Mutating a helical minibinder against CymR

Target, the bacterial HTH-type transcriptional regulator CymR: MKLSVKVDYACRVLAQIARQHGTNELAHVESLARDEAVPANYLAQILSELRDGGLINSRRGKQGGYTLARSPDEITLYDIVKLVEGEIIELNAESKGQSARRVQQVWREVRTELENKLRSYTLDQLAARSADEMYYI

Starting binder, 64 residues: SIEEAIEERKDALKDKMWDFDDILRERRKNGEKDDDEEGKLLELMYVMLIRMIIMADELQKMLQ

Predicted complex (target, then binder):
């Protein structure tokens, strides 16, 4: 199981927007692309989806850009993954065979634990400075 | 100056980017499909404008 590139880009984009949320500055499209190394085609899709999903707002103009629509401590990693990818582990409801019920039960338990873990991380944690950055503050 | 010309170009590109963003949002609000020929072209132009803004920004950074 691999981390989706789109989810990874979305997390980085949101983390950067969250950092600028504390400064009252709009996050500009070119800064997001540069500072988080996100290709333009992904950035276009991600910004549209995050806005449509109610996680960010936009303001047009030459100084326009993006801001969070909710506090970064109210947005979880689960919210981001669910918005961008939908179900992380899709279970086949029509699975058949002697072991099908047990195998599905185990995967439901794994999915539940994964979702609980994703809910335990908030966007403000993703936006936090690294340990070495905090050392120099 | 060259730096001012690049900034003016970047600003003009941003104005166009927001125009296309408005068009795409209005189409979705009206229920128009993104996968018809017009929608695909509009989205391509939107992505190309973002690329041009990024390139202008990179050039501006190289001059600084």
């Amino acid at each position: 199981m691999k981390l989706s590139v789109k989810v990874d880009y979305a997390c980085r984009v949101l983390a950067q927007i969250a950092r600028q949320h504390g400064t009252n500055e709009l996050a500009h499209v070119e800064s997001l692309a540069r500072d988080e190394a996100v290709p333009a085609n992904y950035l276009a899709q991600i910004l549209s989806e995050l806005r449509d999903g109610g996680l960010i707002n936009s303001r047009r103009g030459k100084q326009g850009g993006y801001t969070l629509a909710r506090s970064p401590d109210e947005i979880t990693l689960y919210d981001i993954v669910k918005l961008v990818e939908g179900e992380i582990i899709e279970l086949n409801a029509e699975s058949k065979g002697q072991s099908a019920r047990r195998v599905q039960q185990v995967w439901r338990e794994v999915r539940t634990e994964l979702e609980n873990k994703l809910r335990s991380y908030t966007l403000d944690q993703l936006a936090a400075r690294s340990a070495d950055e905090m050392y120099y503050i | 100056s060259i730096e001012e010309a690049i900034e003016e170009r970047k600003d003009a590109l941003k104005d166009k980017m927001w125009d296309f963003d408005d068009i795409l949002r209005e189409r979705r609000k009206n229920g128009e499909k993104d996968d018809d020929e017009e929608g695909k072209l509009l989205e391509l132009m939107y992505v190309m404008l973002i690329r041009m803004i990024i390139m202008a920004d990179e050039l501006q950074k190289m001059l600084q």

The site comprised the target's helical stretches V29–R34 and A40–D52, together with the strands and loop of S58–Y66. Binder helix 1 ran past target R51 and R60, while helix 2 covered target V29, A40 and A44. All structures and all effects on binding below come from computation; none was measured. Each round mutated the parent, meaning the best design up to that point. Residues belong to the binder unless marked as the target's.

Round 1. K61→N replaced a lysine near the end of helix 2 that lay against target R34, despite their like charges. The variant came out behind in the prediction. Asparagine only grazed the arginine, so the long side chain's contact may have been worth more than relief from repulsion.

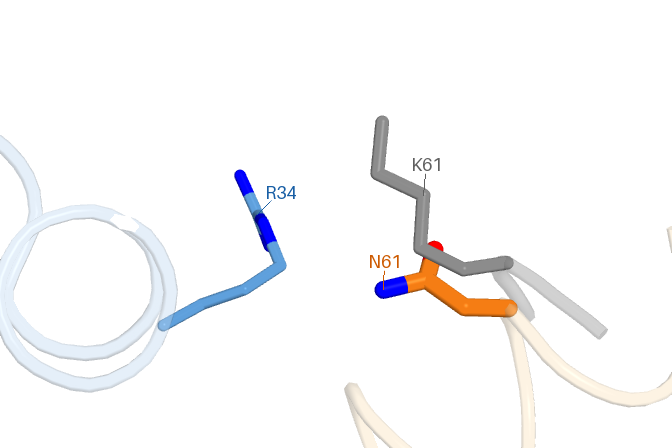
K61→N beside target R34, with the old side chain gray, the new one orange and the target blue. In every panel, a dashed line is a polar contact in that particular model; some don't hold up in repeat predictions, and the text doesn't count them.

Round 2. R25→K changed a helix 1 arginine that leaned on target R51, another positive pair. Predicted binding was weaker. Lysine hydrogen-bonded to target S58, while M17, Y46 and V47 lost contact with target V29, A44 and A40, respectively. The mutation kept the positive charge and apparently cost nonpolar packing elsewhere.

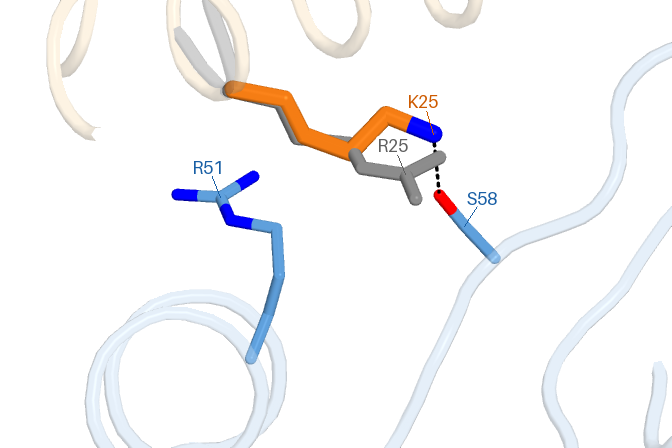
R25→K with target R51 and S58, the old binder laid onto the new pose.

Round 3. R51→M altered the binder's own R51, which rested on target A40 from helix 2. The variant underperformed badly in silico. Methionine reached both target A40 and N41, though M17 left target V29 and R25 moved from target R51 to S58. The local contacts did not explain so large a drop.

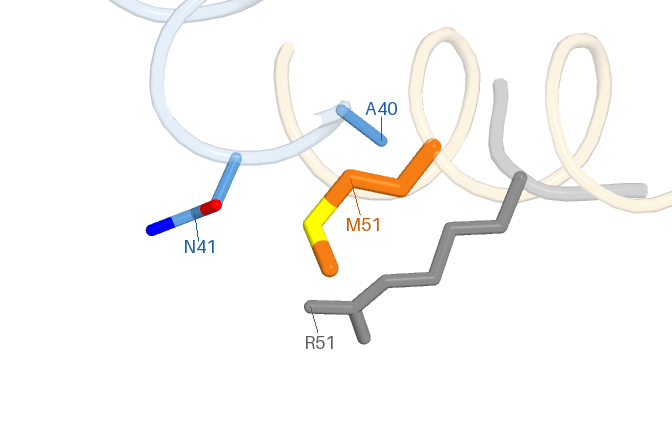
R51→M with target A40 and N41.

Round 4. D22→E lengthened a helix 1 acid that formed a salt bridge with target R60. The change was computed to be strongly unfavorable. The bridge survived and D15 also engaged that arginine, but W18 lost its backbone hydrogen bond to it. The extra methylene may have disturbed the fit against the loop.

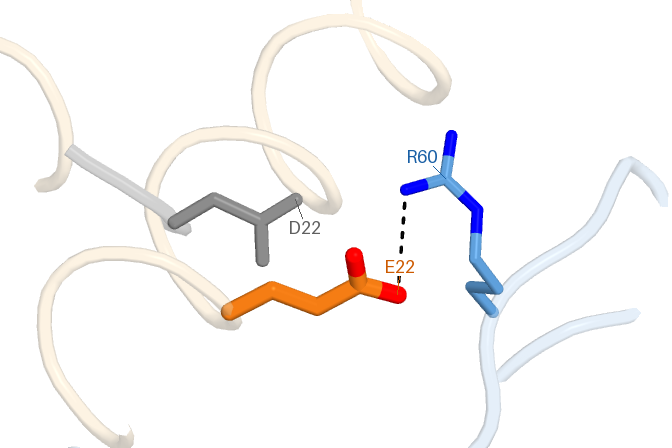
D22→E with target R60.

Round 5. I53→S made a polar residue of a helix 2 isoleucine that sat against target E30. The variant was predicted to bind far more weakly. Serine hydrogen-bonded to that glutamate, but K10 lost its salt bridge there and M17 left target V29. A small hydroxyl group was probably a poor substitute for nonpolar bulk.

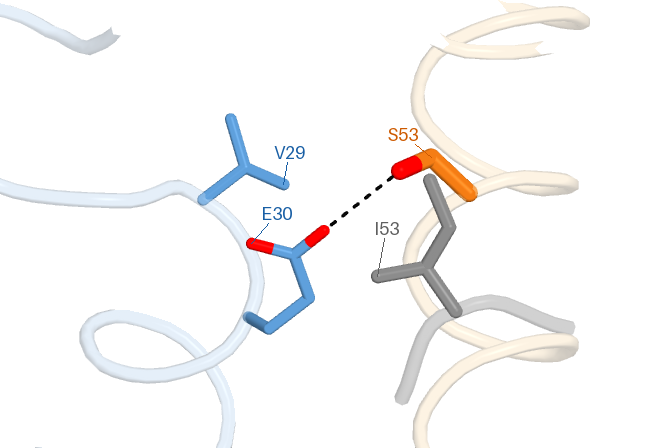
I53→S with target V29 and E30.

Round 6. D22→L + R25→Y + K61→Q replaced residues touching target R60, R51 and R34, respectively. This design fell far behind in the prediction. L22 lay against target R60, Y25 brushed it, and Q61 stayed on target R34. The arginine at target position 60 gained a salt bridge to D21 but lost those to positions 19 and 22 and its backbone bond with W18. That disruption was a plausible cause, though no single mutation could be blamed.

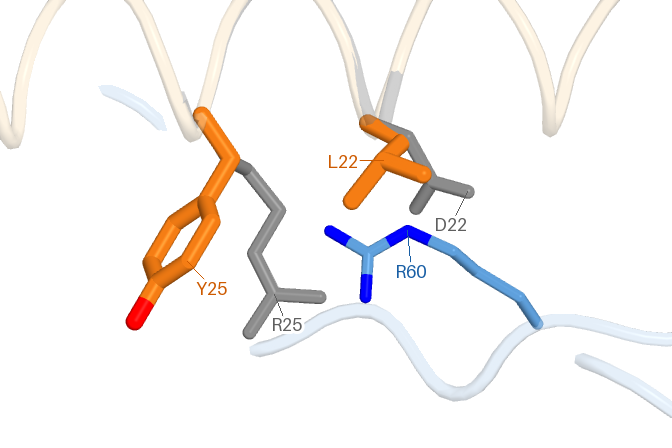
R25→Y and D22→L with target R60, the old binder laid onto the new pose.

Round 7. D11→E extended a helix 1 aspartate lying against target K62. The variant underperformed in silico. Glutamate kept that contact, and the only loss was a distant one, between V47 and target A40. The reason remained unclear.

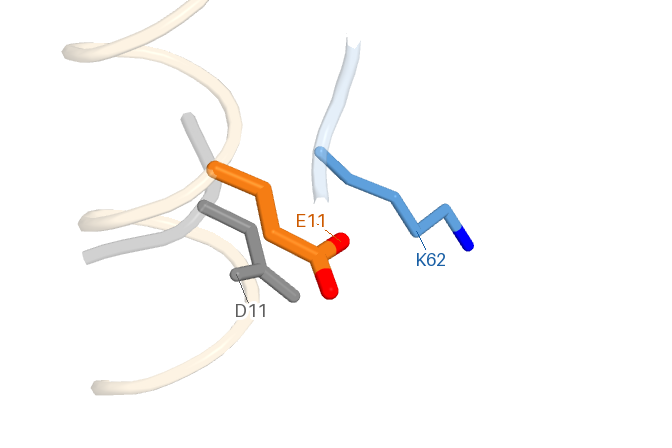
D11→E with target K62.

Round 8. W18→E replaced the helix 1 tryptophan that spread across target S58–G61 and G64–Y66 and hydrogen-bonded to target R60 and G61. Predicted binding was much weaker, and the binder could not be placed reliably. Glycine-rich loops expose flat backbone that suits an aromatic ring, and a flexible acid presumably could not cover it.

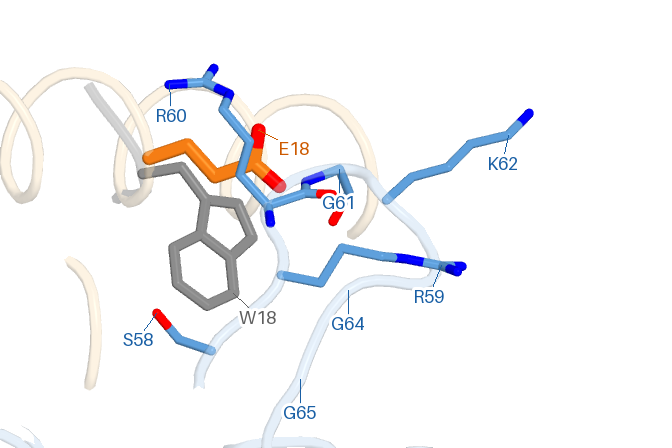
W18→E with target S58–K62, G64 and G65, the variant laid onto the parent's pose.

Round 9. The mutations were D15→E + D19→N + D57→P. D15 had skimmed target R60 and K62, D19 had a salt bridge to target R60, and D57 had one to target R34 while lying close to target E30. The set was computed to be highly unfavorable. E15 gained a bridge to target R60, N19 made only a hydrogen bond to it, and P57 held no lasting contact. Proline may have distorted helix 2, but its effect was not isolated.

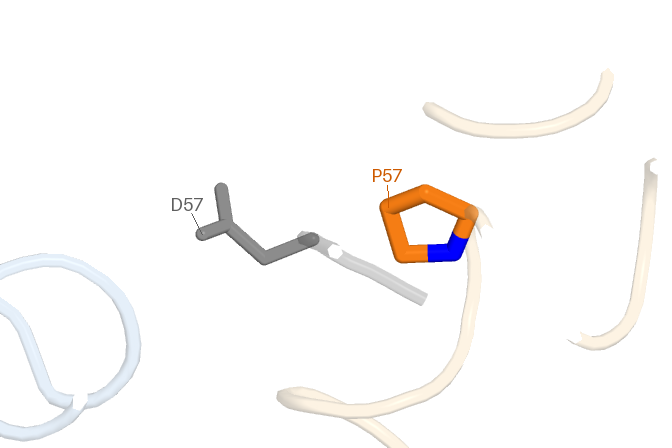
D57→P, the old binder laid onto the new pose, with no target residue near enough to draw.

Round 10. R25→Q put a neutral amide in place of the arginine beside target R51. The variant came out ahead in the prediction and became the parent. Glutamine hydrogen-bonded to the backbone of target S48 and lay against target R51 and D52. D11 and D15 gained hydrogen bonds to the target loop, and W18 exchanged its bond to target G61 for one to target Y66. Removing positive charge while keeping a polar group likely helped, consistent with lysine's poorer showing in round 2.

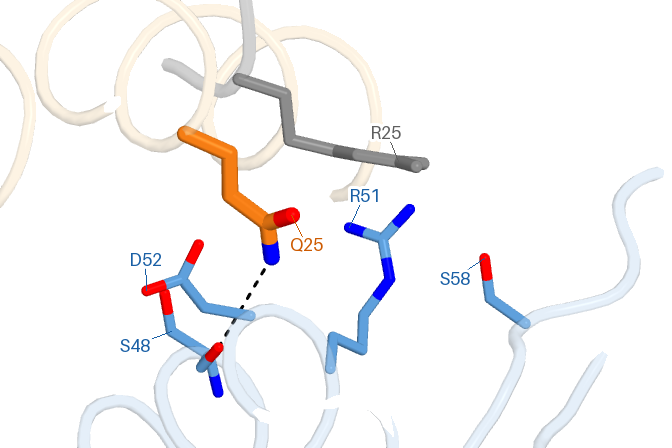
R25→Q with target S48, R51, D52 and S58.

Round 11. R27→N changed a helix 1 residue with no persistent target contact. The variant was predicted to bind much more weakly than the new parent and had no trustworthy pose. Interface contacts offered no explanation; asparagine's low helix propensity might have unsettled the binder itself.

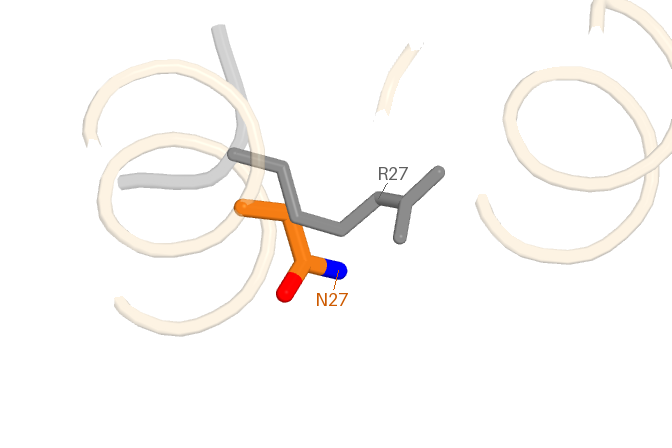
R27→N, the variant laid onto the parent's pose, with no target residue near enough to draw.

Round 12. The mutations were W18→F + D35→E + Y46→M. W18 had covered the target's S58–Y66 segment, D35 lay in the binder's loop away from the target, and Y46 had touched target A44 and S48 from helix 2. The combination outperformed the parent in silico and replaced it. F18 kept most of the ring contacts and the backbone bond to target R60, E35 remained off the interface, and M46 just brushed target A44. M17 reached target Y66, and D15 bonded to the backbone of target G61. A smaller ring evidently sufficed, although the gain could not be assigned to any one mutation.

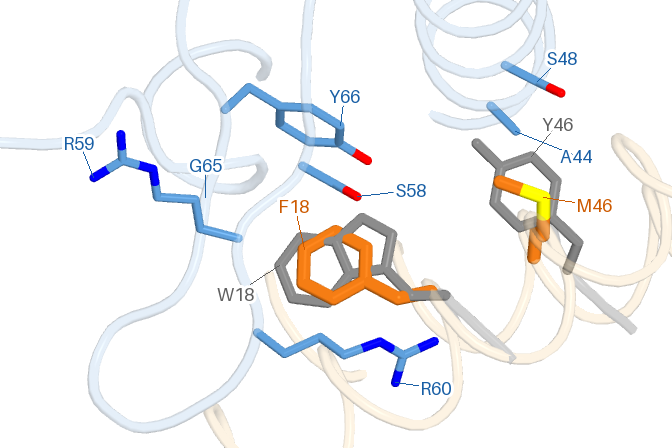
W18→F and Y46→M with target A44, S48, S58–R60, G65 and Y66.

Round 13. V47→T introduced a hydroxyl where valine met target A40 and N41 from helix 2. Predicted binding was essentially unchanged, and the parent was kept. Threonine made the same contacts, suggesting that the shared branched shape mattered more than polarity.

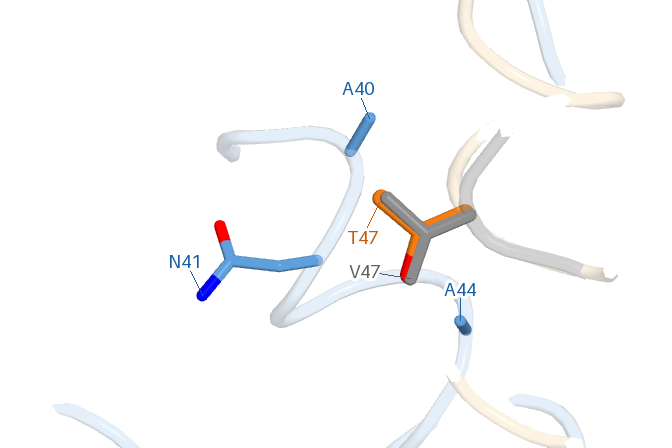
V47→T with target A40, N41 and A44.

Round 14. E7→A + D15→I + L24→F all fell on helix 1. E7 and L24 had only fleetingly met target Q63 and S48, respectively, whereas D15 had hydrogen-bonded to target R60 and G61. The design came out far behind in the prediction, with no dependable placement. Losing the aspartate at the loop was one possible cause, but the other mutations could not be excluded.

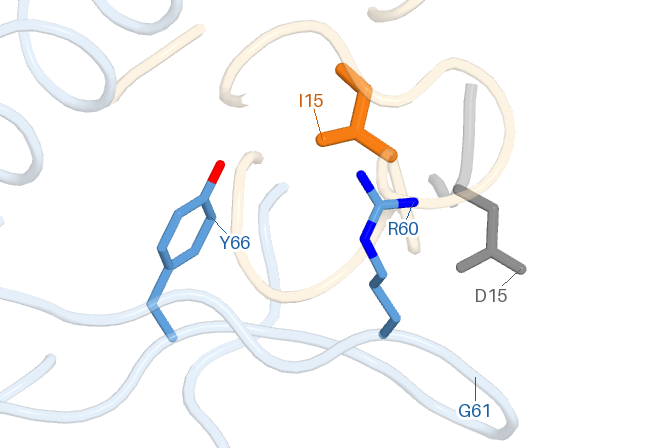
D15→I with target R60, G61 and Y66, the variant laid onto the parent's pose.

Round 15. L41→Y + E43→M + K61→R changed helix 2. L41 had been clear of the target, E43 had hydrogen-bonded to target Q45, and K61 had been near target R34. The variant ran level with the parent in silico and was not adopted. Y41 stayed away, M43 lay against target A44 and Q45, and R61 leaned on target R34. Packing may have offset the lost hydrogen bond.

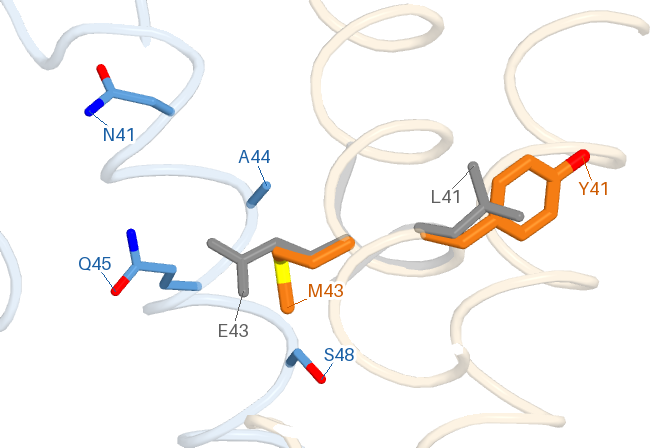
E43→M and L41→Y with target N41, A44, Q45 and S48.

Round 16. D19→S + D21→H + D57→E altered acids that had salt bridges to target R60, R51 and R34, respectively; D21 had also hydrogen-bonded to target S48. Predicted binding was far weaker. S19 hydrogen-bonded to target R60, H21 nestled among target L47, S48, R51 and Y66, and E57 kept the aspartate's contacts. Q25 lost its bond to the target S48 backbone. Broader contact apparently did not repay the lost charge pairs, though the mutations were not separated.

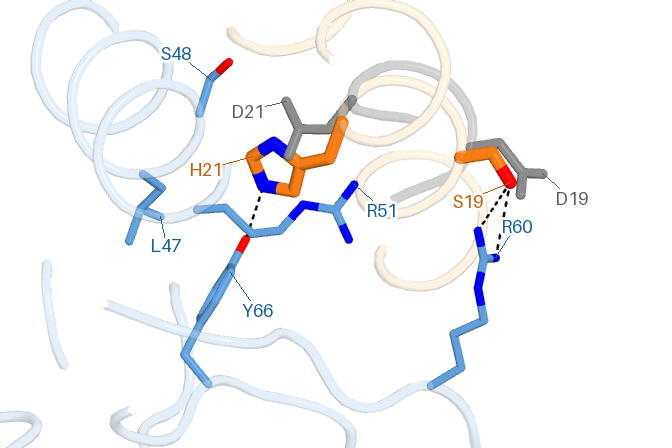
D21→H and D19→S with target L47, S48, R51, R60 and Y66.

Round 17. The mutations were D11→L + D22→Q + V47→I. D11 had touched target K62 and bonded to the target Q63 backbone, D22 had salt bridges to target R51 and R60, and V47 had rested on target A40 and N41. The design underperformed by a wide margin in silico. L11 kept only the lysine contact, Q22 hydrogen-bonded to target R51, and I47 matched valine's contacts. D15 also let go of target G61. The lost polar interactions seemed the likeliest cause.

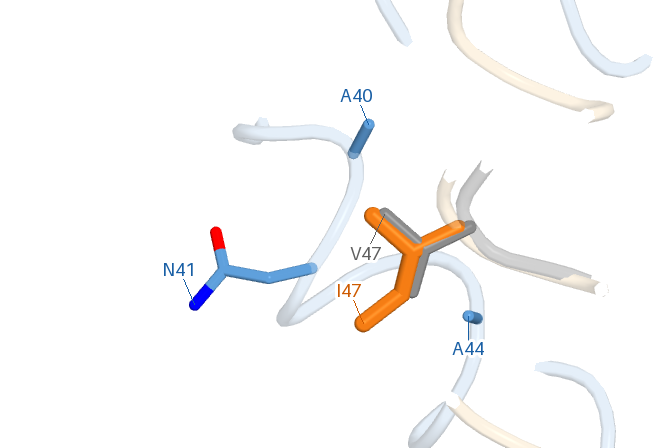
V47→I with target A40, N41 and A44.

Round 18. E43→Q neutralized the glutamate hydrogen-bonded to target Q45. The change was computed to be about neutral, and the parent stayed. Glutamine kept no regular target contact, implying that this bond contributed little.

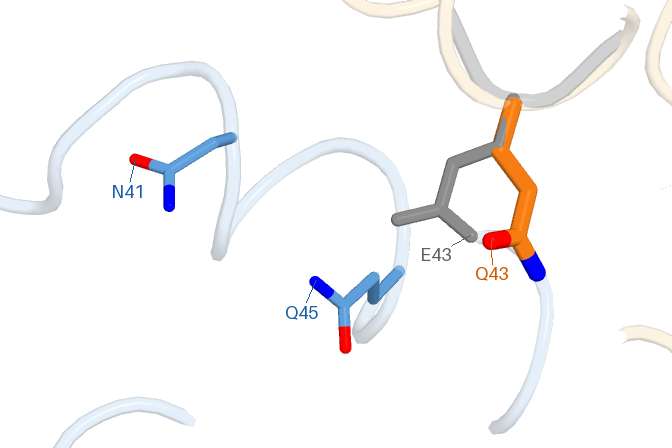
E43→Q with target N41 and Q45.

Round 19. K14→L replaced a helix 1 lysine that had a salt bridge to target E30 and a hydrogen bond to the target G64 backbone. The prediction showed no clear difference, so the parent was retained. Leucine settled against target G64. D15 gained a salt bridge to target R60, perhaps offsetting the lysine's lost bonds and those D15 and F18 gave up at the loop.

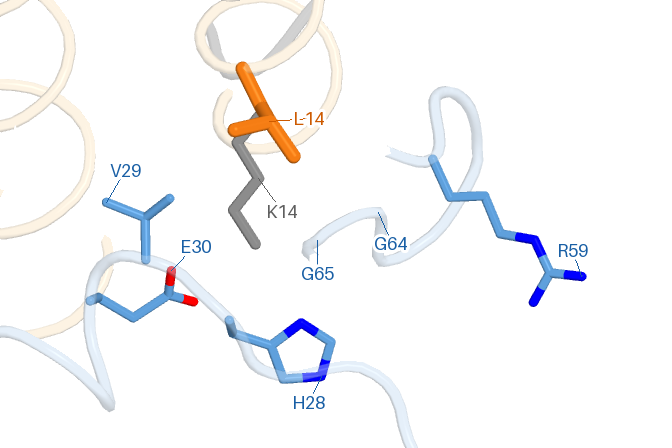
K14→L with target H28–E30, R59, G64 and G65.

The best design was the one from round 12, carrying W18→F + R25→Q + D35→E + Y46→M. It had a confidently modelled interface and was predicted to bind much more tightly than the starting binder.

Final sequence: SIEEAIEERKDALKDKMFDFDDILQERRKNGEKDEDEEGKLLELMMVMLIRMIIMADELQKMLQ

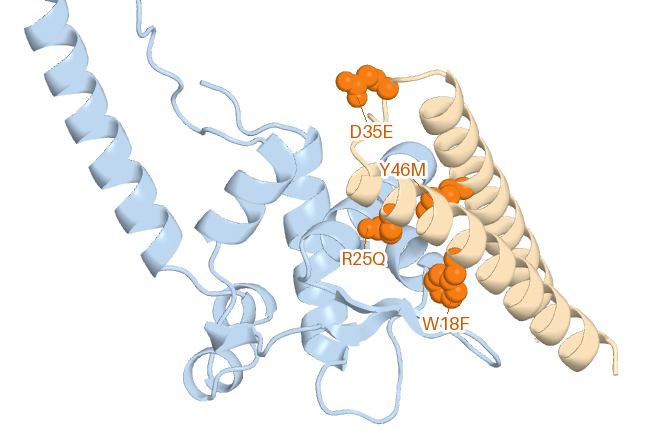
The final complex, with the target pale blue, the binder pale orange and side chains that differ from the start as orange spheres.

For this target, the predictions favor an aromatic ring at binder position 18, covering the target's S58–Y66 strands and loop. Around it they favor aspartates: D11 and D15 at the loop, and D19, D21 and D22 facing target R51 and R60. At positions 11 and 22 even glutamate fared worse; evidence for the other aspartates comes only from combined mutations. Position 25 prefers neutral, polar glutamine to a positive side chain beside target R51.

Nonpolar M17, I50, I53 and I54 cover the patch around target V29, A33, A40 and A44, although only I53 was tested. D57 pairs with target R34, and a long side chain appears preferable at 61. Positions 14, 43 and 47 tolerated the single substitutions tried.

The predictions argue against an acid at 18, serine at 53, neutralizing the aspartates, and probably proline within helix 2. They also favor keeping binder R27 and R51, whose replacement was costly for reasons the contacts did not reveal.